A two-helix minibinder against an aminoglycoside phosphotransferase domain-containing protein

The starting design is a 64-residue minibinder that lays two helices against an aminoglycoside phosphotransferase domain-containing protein. All structures and binding effects described here are computed predictions, and none comes from an experiment.

Target sequence: MGTFTTWSLDGAPAEGPPPELSPELAAACAAVGRDVLRTAGGRLPAGVDWVLAEDDVYGTTLLGWRAADGPLFARSLPVAAGDAELACFVAELVQDHLAGYTFTQWPSCPGHAHLLRPAAGDAGGCWWVCPGSGRRVAAVGGLGPCGGPPAGRQA

Starting binder sequence: GEEEKEQIKSVLEFFLKRQFKEIDKIIYLYKNEGKSLKKSINQIFLIIKNIIYVIKKYLSLISQ

Structure prediction before any mutation:
């Protein structure tokens, strides 16, 4: 069945996610979208849409990205996921799309070869984490203009 | 240059590692949670299609 609902990554405020999107998934998309728009800059492909698709044949809900001139990149939503797990899922989806479809490493810090890894915290929340040190660099949705605080010395 | 090709290869390796992790999750759910074989094969097929697209793009990039 494929594509069901789309909305623009950088659309006008009146074109926000569809109302049937769960508040948790909508928040996750907004947080990751904020980070990628703020920090990926001109490395983003043109005309990116979020895609939410109901796959009636397979009984799954897919979330994905589709650039104007590229194929859909989508994955099945995790079953019974909490807020933090959804944010991590969306962060990985976007990170993987940029890596594979545009060969763009995101998000990174100046002077470091590592990408940040999204991780759910025990007390809730999803964080961009330095894979070397394990330090939380920023909350997903909270990366600054330079990609947030440095990943740390060990990163 | 050679450094640029090494960076592109590193990004490919990151992407592939992530995709095979996703395939492992699908296989685990099939084996341990009774998910449909047909649904599991189709999900893996979609991931493989993405991998093929990315590999073709990689080969195009390094041949320039």
């Amino acid at each position: 069945m494929g594509t069901f609902t789309t909305w623009s990554l950088d659309g006008a405020p009146a074109e926000g996610p569809p109302p049937e999107l769960s508040p948790e998934l909508a928040a996750a998309c907004a947080a990751v979208g904020r980070d990628v728009l703020r920090t990926a800059g001109g490395r983003l492909p043109a005309g990116v849409d979020w895609v939410l698709a109901e796959d009636d044949v397979y009984g799954t809900t897919l979330l994905g990205w589709r650039a104007a001139d590229g194929p859909l990149f989508a994955r099945s939503l995790p079953v019974a996921a909490g807020d933090a797990e959804l944010a991590c899922f969306v962060a990985e989806l976007v990170q993987d799309h940029l890596a594979g479809y545009t060969f763009t490493q995101w998000p990174s810090c100046p002077g470091h070869a590592h990408l940040l890894r999204p991780a759910a915290g025990d007390a809730g929340g999803c964080w961009w984490v330095c894979p070397g040190s394990g330090r939380r660099v920023a909350a997903v949705g909270g990366l600054g203009p330079c990609g947030g605080p440095p990943a740390g010395r060990q990163a | 240059g050679e450094e640029e090709k090494e960076q592109i290869k590193s990004v490919l390796e990151f992407f592939l590692k992530r995709q095979f992790k996703e395939i492992d999750k699908i296989i685990y759910l099939y084996k341990n949670e009774g998910k449909s074989l047909k649904k599991s094969i189709n999900q893996i097929f979609l991931i493989i299609k993405n991998i093929i697209y990315v590999i073709k793009k990689y080969l195009s990039l390094i041949s320039q």

Binder helix 1 follows a target helix that includes E92 through T102. Binder V11, F14 and F15 cover target A99, G100 and nearby residues, while binder R18, Q19 and E22 meet a charged patch formed by target R75, E92 and D96. Helix 2 runs from target Y58, past F73, to Y101. Binder I8, V11, V54, K57, Y58 and L61 gather around F103, in a target loop. Both chains have a tyrosine at position 58.

Substitutions are always in the binder. Each variant is built on and compared with the baseline, the leading design at that point.

K57S, in helix 2, is strongly disfavored by the calculation. The lysine lies against target Y101 and F103 and hydrogen bonds to the Y101 backbone. With serine, the model cannot place the binder with confidence, so there are no new contacts to compare. Serine is probably too short to supply either the bond or the nonpolar surface.

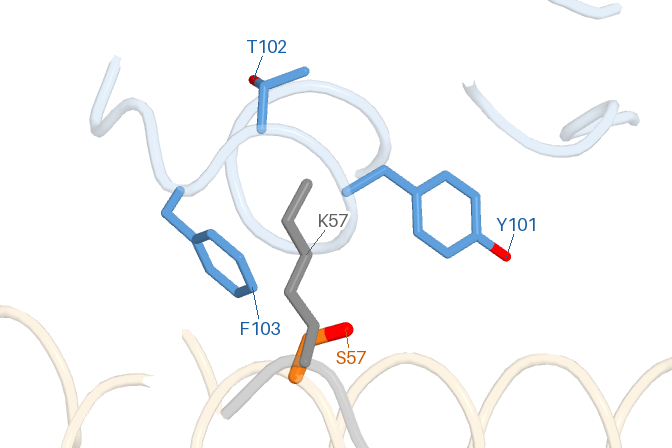
K57S beside target Y101, T102 and F103, with the old side chain in gray, the new one in orange and target residues in blue. Each close-up shows one of several predicted models, with close polar atoms joined by dashes; the text goes by what most predictions agree on, which may be fewer bonds.

K39I makes no appreciable difference to the calculation. The lysine touches target Y58 and hydrogen bonds to its backbone. Isoleucine cannot make that bond and rests against target T60 instead, while binder K38 takes up contact with the tyrosine. The exchange appears to be even, and K39 stays.

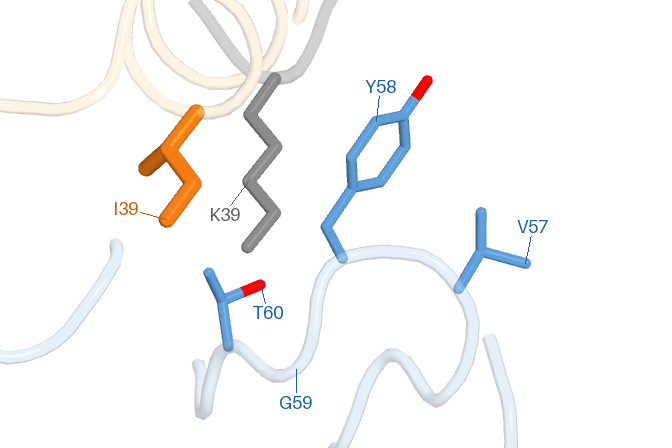
K39I with target V57, Y58, G59 and T60.

The calculation favors I8L/V11I, in helix 1. Both positions keep their target partners: F103 for residue 8, and A99, F103 and Q105 for residue 11. Binder Q7 gains a hydrogen bond to target Q105, and binder K38 gains contact with target Y58. A reshaped side chain at 8 and an extra carbon at 11 may fit the surface around F103 more closely, though their contributions cannot be separated. Both enter the baseline.

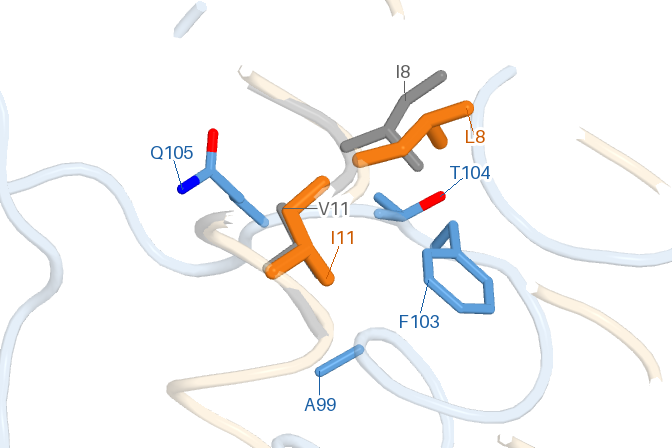
I8L/V11I with target A99, F103, T104 and Q105.

N50Q is favored by the calculation. The asparagine, in helix 2, touches target F73 and hydrogen bonds to target Y101. Glutamine keeps the F73 contact but bonds to the backbone of target A74, and a contact between binder K39 and target T60 drops away. The additional methylene plausibly lets the amide reach a better partner, since a strand backbone holds its polar groups in fixed positions. The baseline now carries I8L/V11I/N50Q.

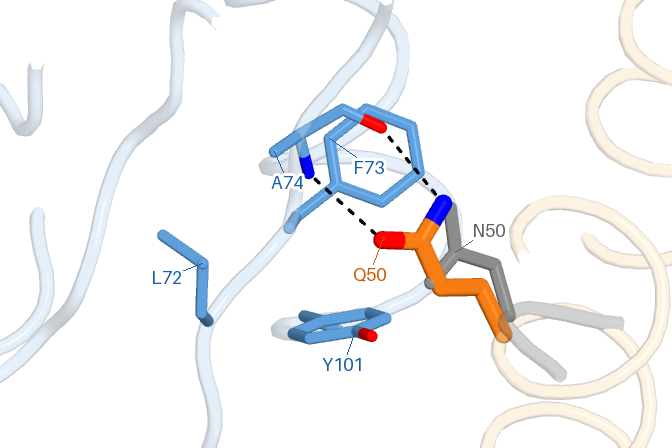
N50Q with target L72, F73, A74 and Y101.

F14T/F15Q is heavily disfavored. In the baseline, F14 covers target Q95, A99 and L115, and F15 covers target F73, D96 and G100. Threonine makes no lasting contact, and glutamine retains only D96, adding a hydrogen bond to its backbone. The surroundings shift too: binder I11 moves from target F103 to L115, and binder Q19 loses its bond to D96. Alanine and glycine leave a flat stretch on the target helix that suits broad rings, so lost nonpolar coverage is the likely cause, although neither substitution can be blamed individually.

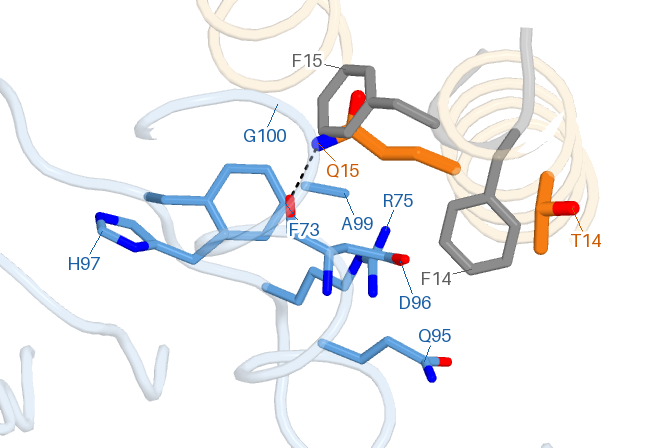
F14T/F15Q with target F73, R75, Q95, D96, H97, A99 and G100.

The calculation disfavors Q43M/Y58R, in helix 2. Methionine keeps the glutamine's contact with target S76 and adds target Y58 and L62. Arginine, replacing the binder's own Y58, still touches target F103. However, binder Q7 loses its bond to target Q105, V54 comes away from F103, and K57 no longer lies against target Y101. A flexible, charged side chain may support the F103 cluster less well than a ring does, but the cost could come from either substitution.

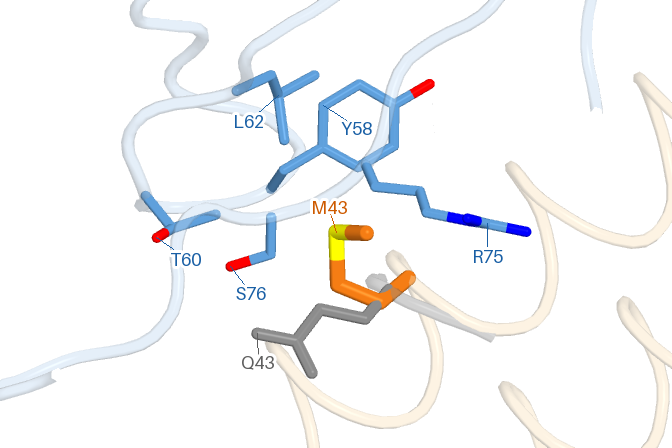
Q43M with target Y58, T60, L62, R75 and S76.

V54I is disfavored by a wide margin. Valine sits against target G100, Y101 and F103. Isoleucine keeps G100 and Y101 but loses F103, and binder K57 stops resting on Y101. These modest changes do not readily explain so large an effect. One possibility is that the helices approach so closely at the target glycine that an extra carbon crowds the interface.

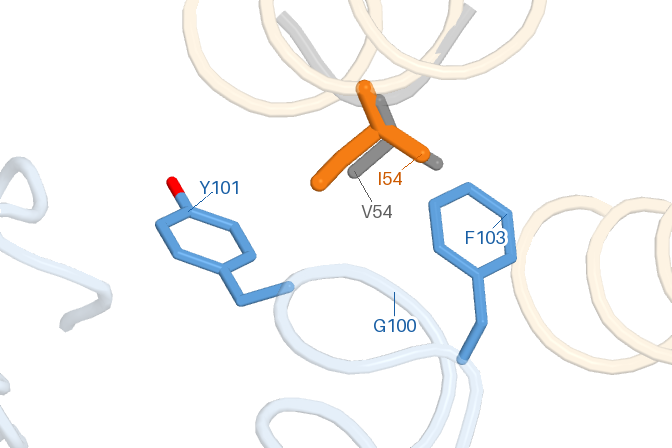
V54I with target G100, Y101 and F103.

K39L/K57R is neither favored nor disfavored. Leucine holds on to target Y58 and adds T60. Arginine preserves the hydrogen bond to the backbone of target Y101, though not the lysine's nonpolar contacts with Y101 and F103. Set beside K57S, this suggests that position 57 mainly needs a long side chain able to donate that bond. The baseline keeps both lysines.

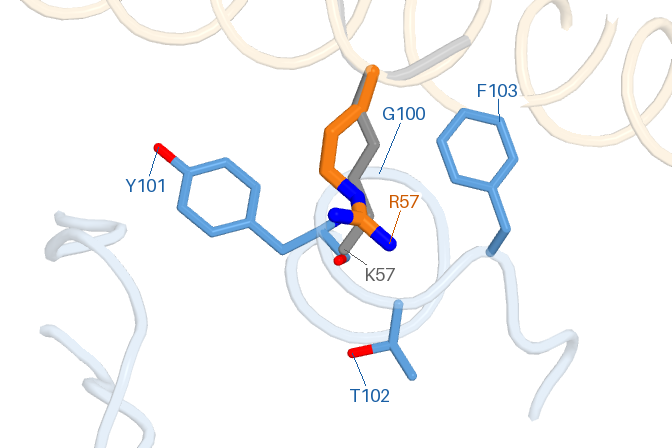
K57R with target G100, Y101, T102 and F103.

With K21E/L46I, the prediction is essentially unchanged. In the baseline, K21 in helix 1 forms a salt bridge with target E92, and L46 in helix 2 touches target L62. Glutamate has no persistent partner, and isoleucine only grazes target L62 and A74. Either both original contacts are worth little or the substitutions offset each other, and neither is kept.

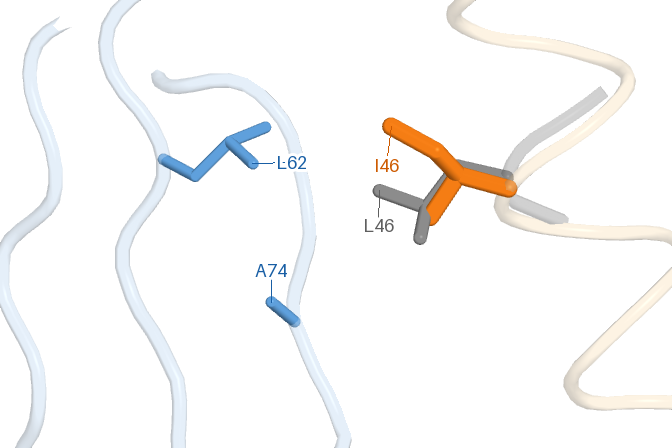
L46I with target L62 and A74.

E22D/N42F comes out level with the baseline. Aspartate turns the glutamate's contact with target R75 into a salt bridge, but it remains near target E92 and also approaches the like charge of D96. Phenylalanine extends the asparagine's contact with target Y58 to D55 and L62. Binder I47 and Q50 also engage R75. Repulsion may cancel some of the gain, or the added contacts may simply be weak.

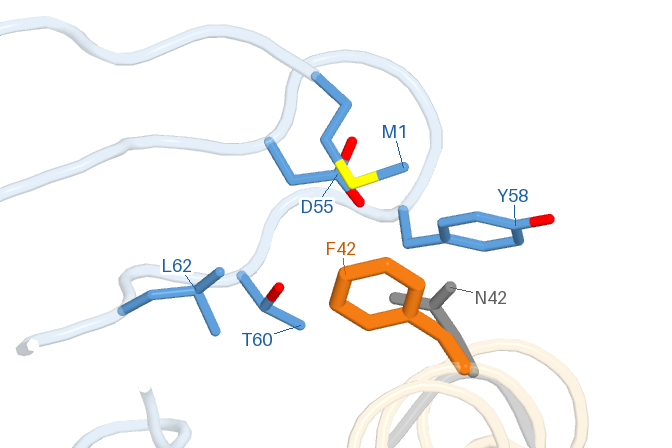
N42F with target M1, D55, Y58, T60 and L62.

K21E alone is neutral in the calculation. The salt bridge with target E92 disappears again, and the glutamate finds nothing to replace it. An ion pair at the rim of an interface competes with water, which may be why even reversing the charge carries no evident cost.

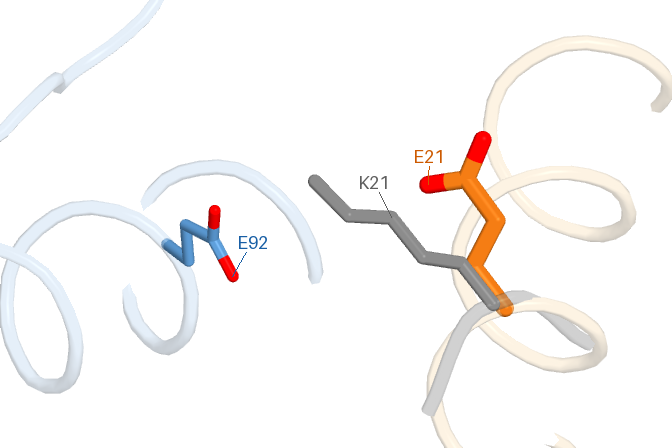
K21E with target E92.

The calculation shows no preference between I11K/F14Y and the baseline. Lysine keeps target F103 but gives up the isoleucine's contacts with A99 and Q105. Tyrosine keeps target A99 and L115 and trades Q95 for Q105. Binder F15 moves from target D96 toward A99, and binder Q7 loses its hydrogen bond. Unlike F14T/F15Q, this variant retains both rings, which may compensate for what residue 11 no longer covers. It is not carried forward.

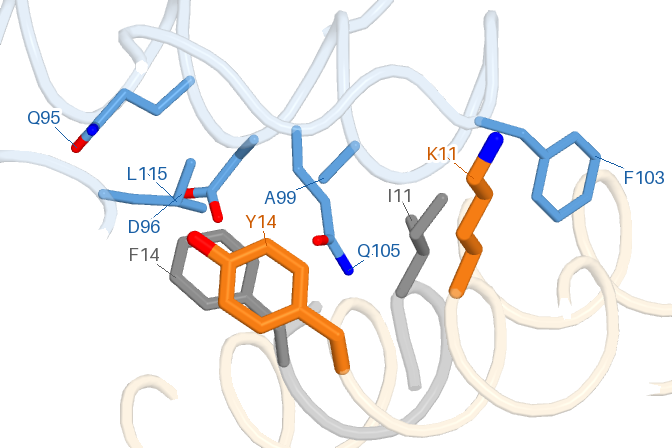
I11K/F14Y with target Q95, D96, A99, F103, Q105 and L115.

L61V, near the end of helix 2, leaves the prediction about where it was. The shorter valine only brushes target F103, which leucine contacts fully. Binder V54 also loses F103, and binder K57 loses its nonpolar contact with target Y101. Those same losses accompany V54I and Q43M/Y58R, so they are unlikely by themselves to explain why those variants are disfavored.

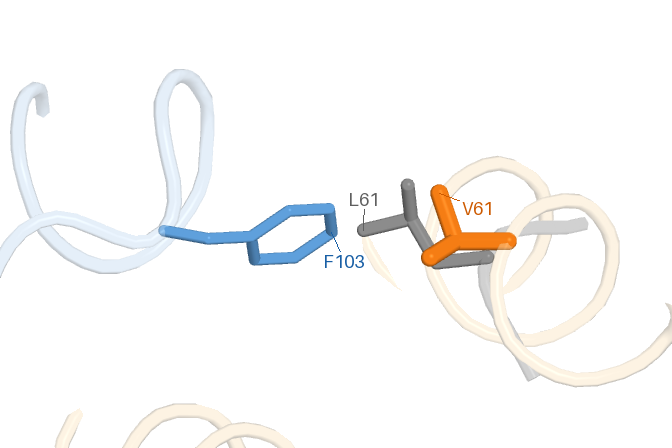
L61V with target F103.

N42F on its own is neither favored nor disfavored. The ring keeps the asparagine's contact with target Y58 and spreads onto T60 and L62. Covering more of this strand and loop surface brings no predicted benefit, perhaps because the ring lies over it without filling a pocket.

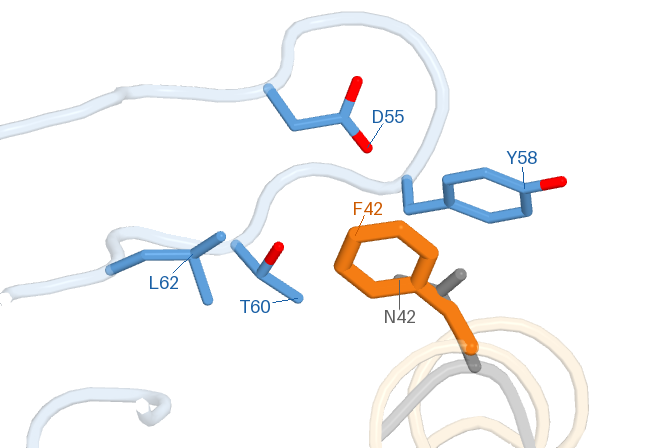
N42F with target D55, Y58, T60 and L62.

Q19D has no clear effect on the calculation. Glutamine hydrogen bonds to both target R75 and D96, whereas aspartate forms a salt bridge with R75 alone. An amide can serve a positive and a negative neighbor at once, while a carboxylate suits only the positive one, so the gain and loss plausibly balance.

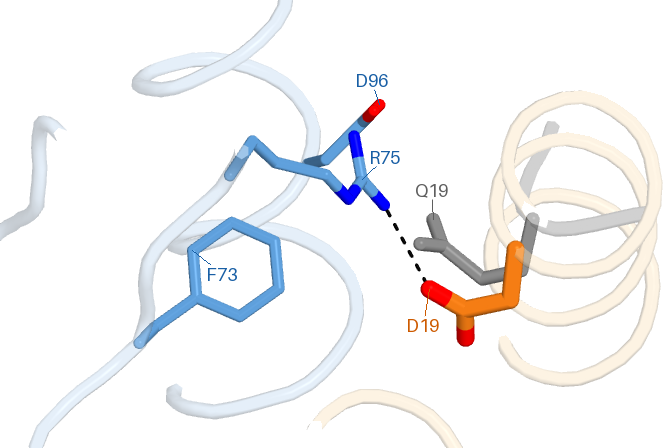
Q19D with target F73, R75 and D96.

The calculation is indifferent to L46I alone. Isoleucine touches target L62 just as leucine does, so either aliphatic shape seems to serve. With K21E also neutral by itself, there is no sign that the two were masking each other when combined.

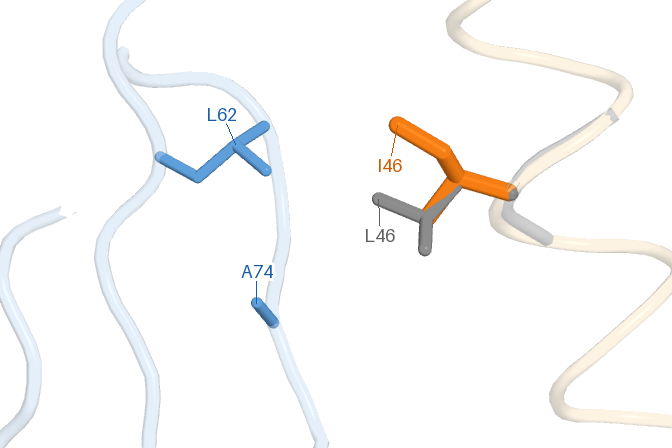
L46I with target L62 and A74.

N42S fares about as well as the baseline. Serine maintains the contact with target Y58, and binder K39 picks up target T60. Small polar and large aromatic side chains give similar results at 42, which suggests that little depends on this position.

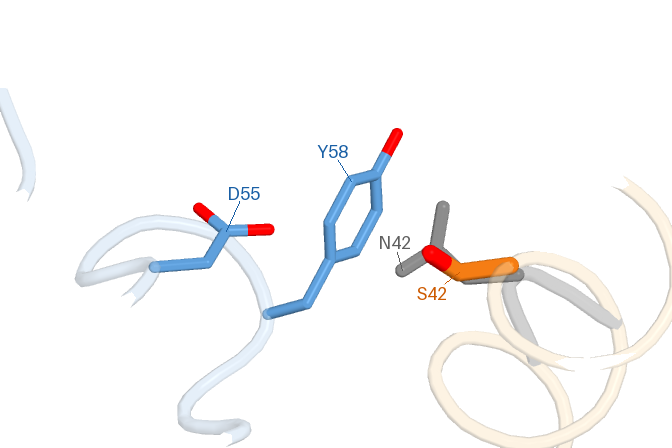
N42S with target D55 and Y58.

K39I, this time on the I8L/V11I/N50Q baseline, is again neutral. Here the lysine touches target Y58 without a hydrogen bond, and isoleucine keeps that contact and adds T60. As with leucine, extra nonpolar contact at this edge appears to add little.

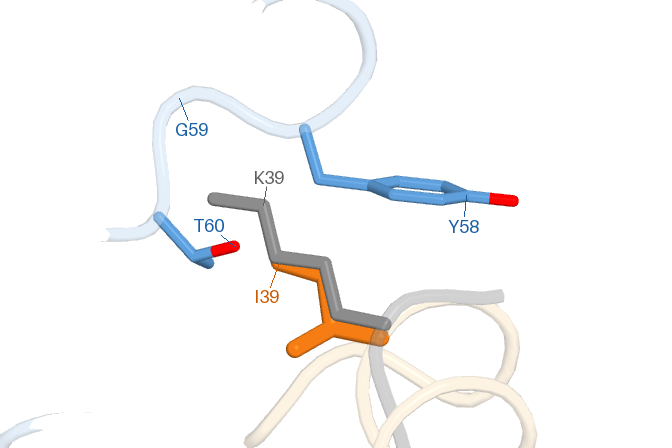
K39I with target Y58, G59 and T60.

The best design overall is I8L/V11I/N50Q, which the calculation favors strongly over the start and models with a confident interface.

Final binder sequence: GEEEKEQLKSILEFFLKRQFKEIDKIIYLYKNEGKSLKKSINQIFLIIKQIIYVIKKYLSLISQ

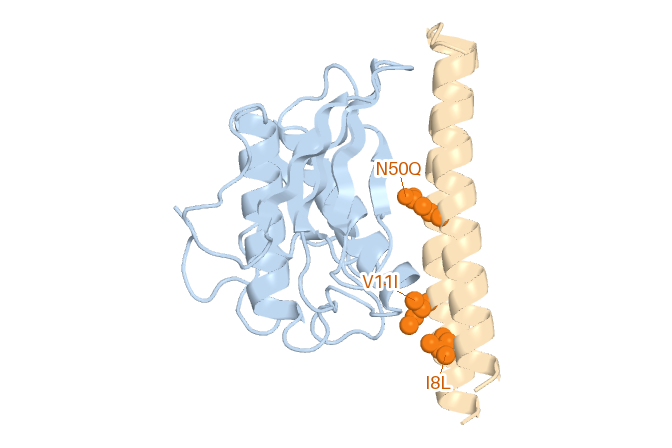
The whole final complex, with the target in pale blue, the binder in pale orange and the side chains that differ from the start as orange spheres.

The predictions favor a binder that fits closely over target A99, G100, Y101 and F103 and the neighboring F73. On binder helix 1, that means aromatic rings at 14 and 15, with leucine at 8 and isoleucine at 11 as the favored pair. Tyrosine at 14 with lysine at 11 is tolerated. On helix 2, they favor glutamine at 50 to reach the target A74 backbone, a compact valine at 54, and a long hydrogen-bond donor such as lysine or arginine at 57 for the target Y101 backbone. Binder R18 pairs with target D96 in both the starting and final designs, but its importance is untested.

The changes to avoid, by these predictions, are shortening 57 to serine, enlarging 54 to isoleucine, replacing both helix 1 rings with smaller polar residues, and combining Q43M with Y58R. Binder positions 19, 21, 22, 39, 42, 46 and 61 accept the substitutions tried, and neither new salt bridges to target R75 nor broader contact around target Y58, T60 and L62 improves predicted binding.